Engineer: The target is an FeS cluster biogenesis domain-containing protein from Bacillaceae.

Target sequence: MEMRISEKAVELYKKEMDLVAGDALRLYVRVGGCGSGGFSVGVTKDEPSKKSFIKSKSGIRFFVEEEDFWYLNGMVIDFDEDLNYVTFDNPNLRDVENPNSN

Starting minibinder: SMPAVKFRDEDGKPYLLIGRDKEDLRKLDPSKYTAEEEYDLGDGIKAYLLRSPNNIFLVKIAFDSDEAYERFLARFGLTVEEYEERIRQ

Here is the predicted structure of the unmutated complex.
Amino acid sequence: MEMRISEKAVELYKKEMDLVAGDALRLYVRVGGCGSGGFSVGVTKDEPSKKSFIKSKSGIRFFVEEEDFWYLNGMVIDFDEDLNYVTFDNPNLRDVENPNSN
Amino acid sequence: SMPAVKFRDEDGKPYLLIGRDKEDLRKLDPSKYTAEEEYDLGDGIKAYLLRSPNNIFLVKIAFDSDEAYERFLARFGLTVEEYEERIRQ
């Protein structure tokens, strides 16, 4: 399992979700959001299980549970400064129409 | 988000293909693809990252039974009927 998170994306999550050092955020697979029944990434405060993948950055523990590895593996989580939102890009799972807003 | 299309294999077991374009997914023969990664999701559910000879990637989610497919969708709060209505469009 590999995943990358930019510092700017972490800073946005800290602000939007009122995070403090040591907090954990789960990245998970959800259905919907784009009207085609497709898969996308959800984010929520939670605590990791013993089998989770954890990526710590800037004092925050980002984690993925095994049931979501199939979608999250290789995900690049970045921040689009022009559009002012977090982006999710997985080279293995690109949407042809508009991958930026998944 | 990534679109999905539902199929049944030769044994009648359901599977999903997830990729870039629904129309392309409907035309694909996944037996010509190579599994680059394999994920055991438990309870008769497996996911594969498949790669074509031309380095085009897609995901296959294979279910051992209709019940496994139902359990997978239940993780998202969906019935088979609800999900299949969404992916028909």

Analyst: All structures and outcomes here are computed predictions, untested by experiment.

Engineer: The first trial is Ser1Trp, at a binder loop residue resting against target Gly38. Would it help or hurt the interaction?

Analyst: Neither, really, in the prediction, so the starting design stays as the current lead. The tryptophan lies against target Gly33 and Cys34 instead, apparently trading one contact for others of similar worth.

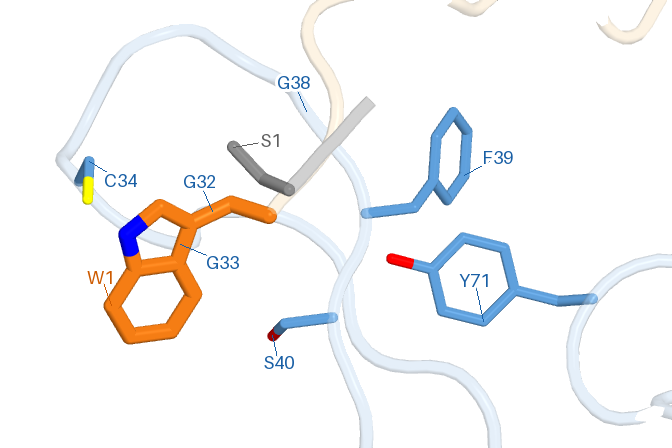
Ser1Trp near target Gly33, Cys34 and Gly38, with the old side chain gray, the new one orange and target residues blue. Each close-up shows one of several predicted models, with close polar atoms joined by dashes; the text goes by what most predictions agree on, which may be fewer bonds.

Engineer: Binder Leu41, on strand 3, touches target Glu67 and Trp70. Is Leu41Asn better, worse or a tie?

Analyst: Far worse, as modelled. The binder can no longer be placed reliably on the target. A polar amide is probably a poor substitute for leucine against the broad ring of Trp70.

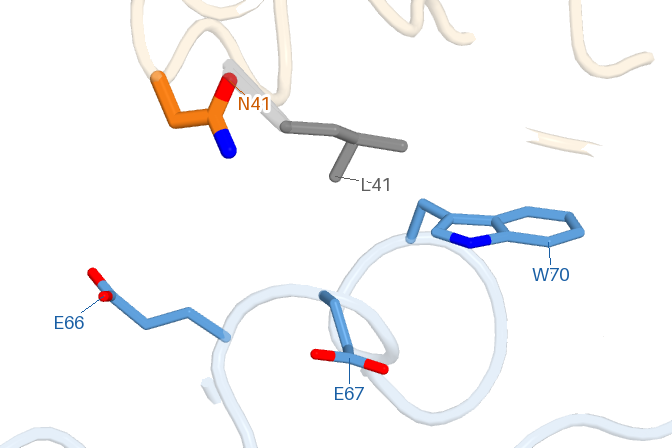
Leu41Asn laid onto the earlier design's pose, beside target Glu66, Glu67 and Trp70.

Engineer: Binder Arg20, in a loop, only grazes target Arg94, Asp95 and Val96. How would you characterise Arg20Glu?

Analyst: Neutral: predicted binding is about the same. The glutamate rests against Arg94 but also sits near the like charge of Asp95, so a gain and a penalty may cancel.

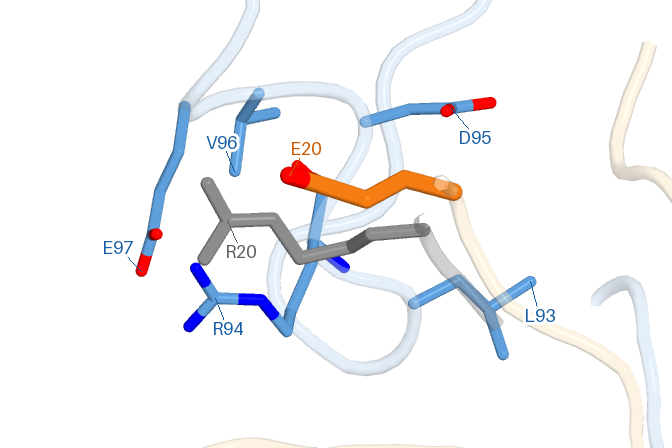
Arg20Glu beside target Arg94, Asp95 and Val96.

Engineer: Binder Ala4, on strand 1, just brushes target Phe39. How does Ala4Ile stack up against the current lead?

Analyst: Roughly level in predicted binding. Isoleucine reaches Phe39, and binder Arg86 meets target Ser36. However, binder Ser1 leaves target Gly38, and binder Met2 loses its backbone hydrogen bond to Phe39. The added bulk seems to gain packing at its neighbours' expense.

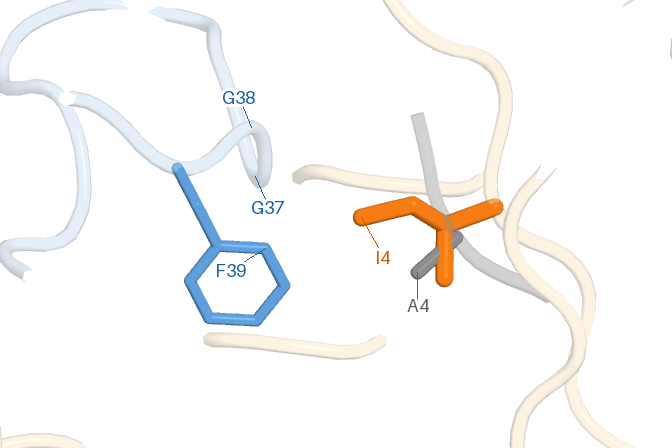
Ala4Ile beside target Gly37, Gly38 and Phe39.

Engineer: Back to binder Ser1, next to target Gly38. What happens to binding with Ser1Gln?

Analyst: It is expected to stay put. Glutamine keeps the Gly38 contact and adds a hydrogen bond to target Ser36. At a chain end, where water probably competes, such a bond may be worth little.

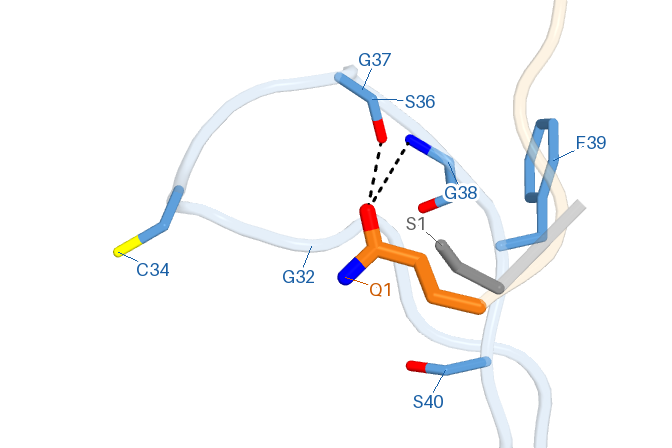
Ser1Gln beside target Ser36, Gly37 and Gly38.

Engineer: Binder Tyr39, on strand 3, lies against target Phe69 and Trp70 and hydrogen-bonds to target Asn73. Would Tyr39Ala help or hurt?

Analyst: Hurt, and badly, according to the prediction. No dependable bound arrangement emerges. Alanine removes both the ring and the hydroxyl, so this trial alone cannot say which matters.

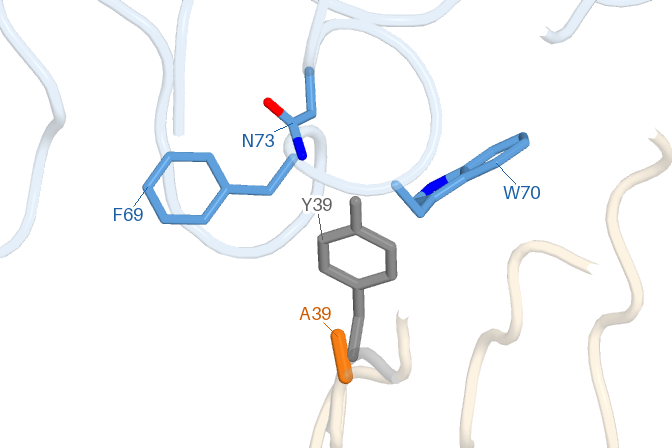
Tyr39Ala overlaid on the earlier design's pose, with target Phe69, Trp70 and Asn73.

Engineer: Binder Phe76, on helix 2, contacts target Val29, Arg30, Val31 and Phe39. Is Phe76Val better, worse or a tie?

Analyst: Worse, as computed. Only the Val31 contact survives. Valine is still hydrophobic, but it appears too short to span the patch of target strands that the ring covers.

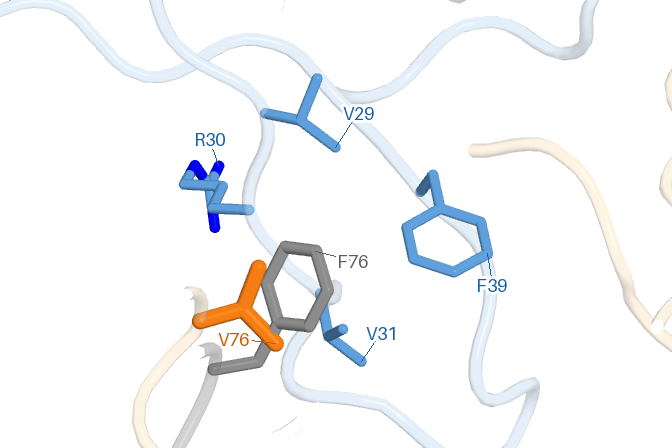
Phe76Val beside target Val29, Arg30, Val31 and Phe39.

Engineer: Binder Arg75, also on helix 2, scarcely reaches target Glu67. Characterise the effect of Arg75Lys.

Analyst: Neutral: modelled binding is essentially unaltered. Lysine does form a salt bridge with Glu67, but the attraction may do little more than repay the cost of taking water away from the charges.

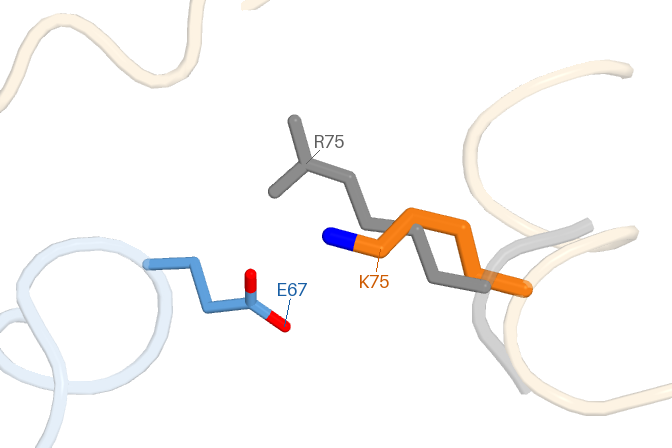
Arg75Lys beside target Glu67.

Engineer: Arg75Gln removes the charge from that same glancing contact with target Glu67. How does it compare with the current lead?

Analyst: About level again, by prediction. Glutamine has no lasting contact with the target, which suggests that this design depends little on a charge there.

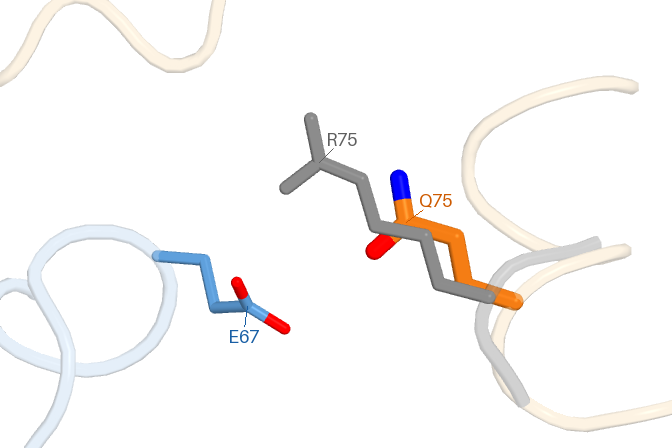
Arg75Gln with target Glu67.

Engineer: Tyr39Leu puts an aliphatic side chain where the binder's tyrosine meets target Phe69, Trp70 and Asn73. What happens to binding?

Analyst: It is predicted to drop sharply, leaving no trustworthy pose to inspect. Hydrophobic character alone seems insufficient, perhaps because branched leucine cannot reproduce a flat ring's fit against the target's aromatics.

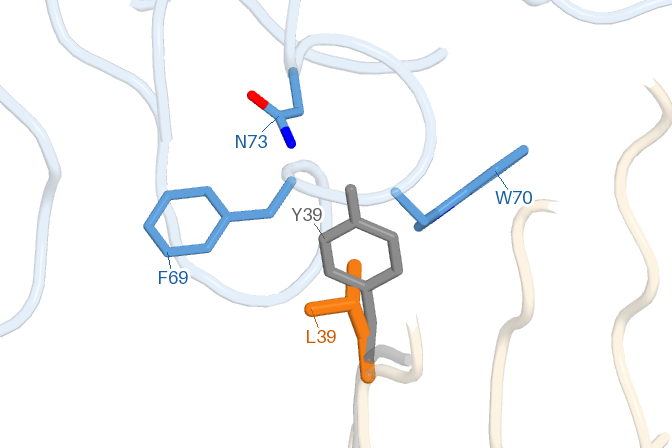
Tyr39Leu placed on the earlier design's pose, near target Phe69, Trp70 and Asn73.

Engineer: Tyr39Phe keeps the binder's ring and drops the hydroxyl, at the position that hydrogen-bonds to target Asn73. Would that help or hurt?

Analyst: Neither, really, as modelled. Phenylalanine sits against target Phe69, Trp70 and Asn73, while binder Glu37 picks up a hydrogen bond to Asn73. The ring looks like the essential part, although Glu37 may be covering for the missing hydroxyl.

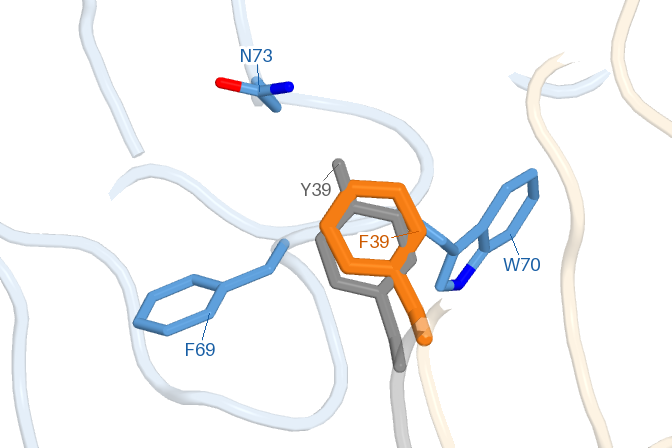
Tyr39Phe beside target Phe69, Trp70 and Asn73.

Engineer: Returning to binder Arg20, at the fringe of target Arg94, Asp95 and Val96, how would you tag Arg20Gln: better, worse or tie?

Analyst: A predicted tie. Glutamine only skims target Leu93 and Arg94. Positive, negative and neutral side chains fare alike here, so the position probably contributes little in the current lead, which is still the starting design.

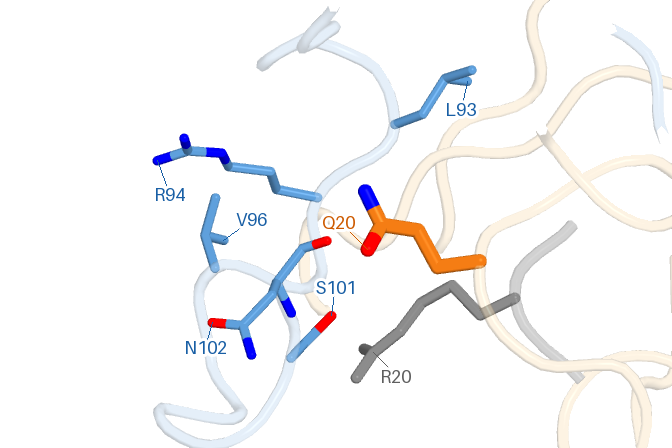
Arg20Gln near target Leu93, Arg94 and Val96.

Engineer: Binder Val59, on strand 5, touches target Trp70 and Leu93. What is the effect of Val59Ile?

Analyst: Favourable: predicted binding improves, and this variant becomes the current lead. Isoleucine touches the same residues, and its extra carbon plausibly fills the space between them more snugly. Binder Arg75 also gains packing and a salt bridge with target Glu67, though the lysine trial suggests such a bridge alone counts for little.

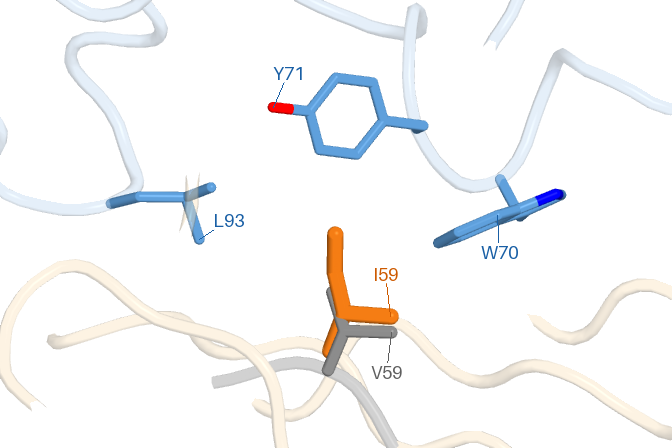
Val59Ile beside target Trp70, Tyr71 and Leu93.

Engineer: With Ile59 carried forward, Tyr39Met replaces the binder's ring at target Phe69, Trp70 and Asn73 with a flexible chain. How does it stack up?

Analyst: Far behind the current lead in the prediction, with no convincing placement on the target. Methionine fares like leucine and alanine, strengthening the inference that this position needs an aromatic ring.

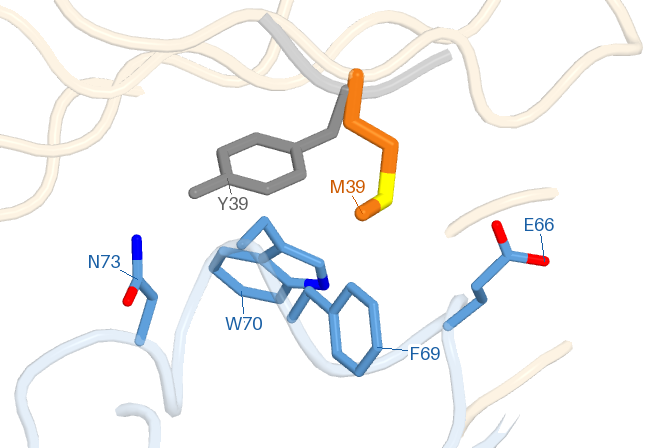
Tyr39Met laid onto the earlier design's pose, with target Glu66, Phe69, Trp70 and Asn73.

Engineer: In the current lead, binder Ala4 rests against target Phe39. What happens to binding with Ala4Leu?

Analyst: It is expected to hold steady. Leucine keeps that contact, and binder Ser1, Phe57 and Ile61 gain contacts with target Ser36, Val96 and Phe39, respectively. But binder Met2 loses its backbone hydrogen bond to Phe39 and its contact with target Tyr71. As with isoleucine, gains and losses seem to balance, and alanine stays.

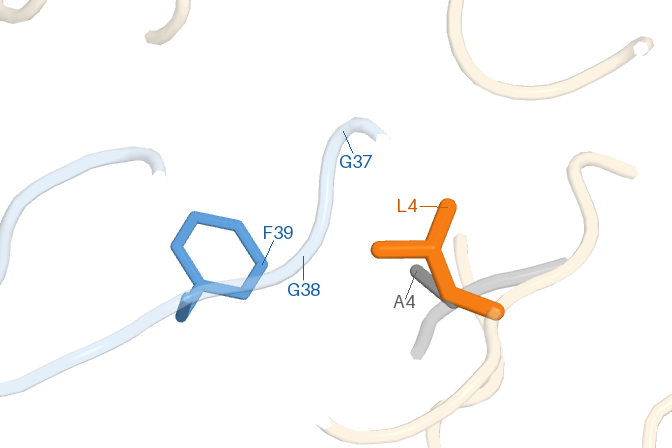
Ala4Leu beside target Gly37, Gly38 and Phe39.

Engineer: Binder Leu28 sits in a loop and has no consistent contact with the target. Would Leu28Val help or hurt?

Analyst: Help, the prediction says, so Val28 joins Ile59 in the current lead. Valine meets Pro99 in the target's C-terminal tail. Binder Arg20 and Asp24 now touch target Leu93 and Val96, respectively, and the backbone of binder Lys27 hydrogen-bonds to target Asn100. The shorter side chain may let the tail settle along the binder.

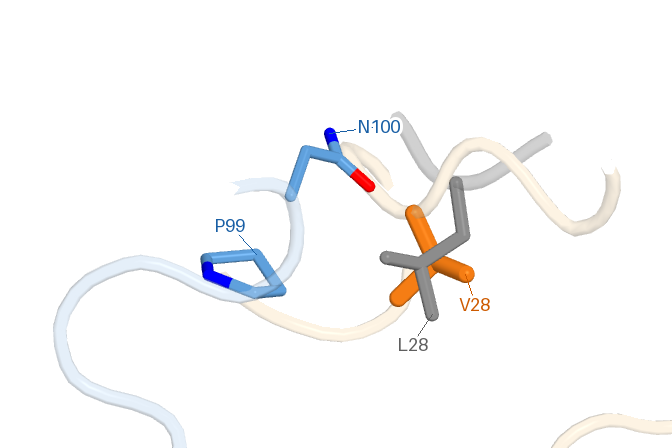
Leu28Val beside target Pro99 and Asn100.

Engineer: Binder Phe57, on strand 5, now lies against target Asn92 and Leu93. Is Phe57Gly better, worse or a tie?

Analyst: Better, as computed, and the replacement is kept. Glycine forms a backbone-to-backbone hydrogen bond with target Arg94. Binder Leu49 gains a contact with target Asn92, binder Arg51 bonds to that residue's backbone, and binder Ile56 meets target Pro99. Removing the ring probably lets the tail come close enough to pair with the strand.

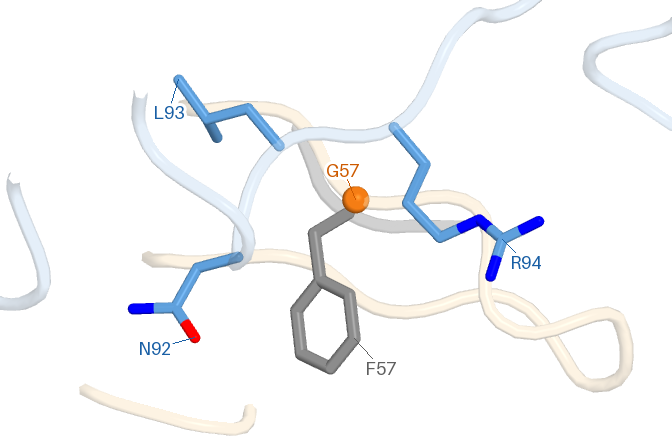
Phe57Gly beside target Asn92, Leu93 and Arg94.

Engineer: Which design comes out best overall?

Analyst: The one carrying Val59Ile, Leu28Val and Phe57Gly. Its predicted binding is far better than the starting design's, and its interface is modelled with confidence.

Final sequence: SMPAVKFRDEDGKPYLLIGRDKEDLRKVDPSKYTAEEEYDLGDGIKAYLLRSPNNIGLIKIAFDSDEAYERFLARFGLTVEEYEERIRQ

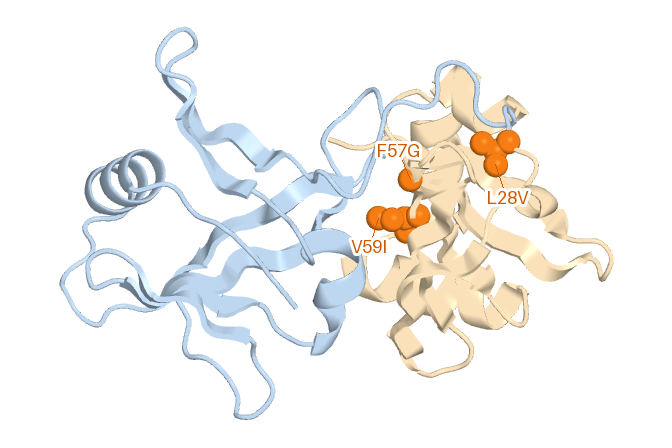
The whole final complex, with the target pale blue, the binder pale orange and side chains that differ from the start as orange spheres.

Engineer: What does this target want from a binder?

Analyst: The predictions favour close hydrophobic packing around target Trp70. That means an aromatic ring at binder position 39, either tyrosine or phenylalanine, leucine over asparagine at 41, and isoleucine over valine at 59. On the patch around target Val29, Val31 and Phe39, they favour a large side chain such as binder Phe76. Binder Met2, Ile18 and Phe72 also contact target Phe39, though no trial tests them.

They also favour room for the target's tail, with valine at binder position 28 and glycine at 57. In the final model, that tail runs along the binder out to target Asn102, with hydrogen bonds that largely involve backbone atoms. Binder Arg20 now forms salt bridges with target Asp89 and Asp95, so its earlier tolerance of replacement may no longer hold.

The predicted things to avoid are a non-aromatic residue at binder position 39, a polar amide at 41 and a short side chain at 76. Extra bulk at 1 or 4, or a lone new hydrogen bond or salt bridge at 1 or 75, brings no clear computed gain.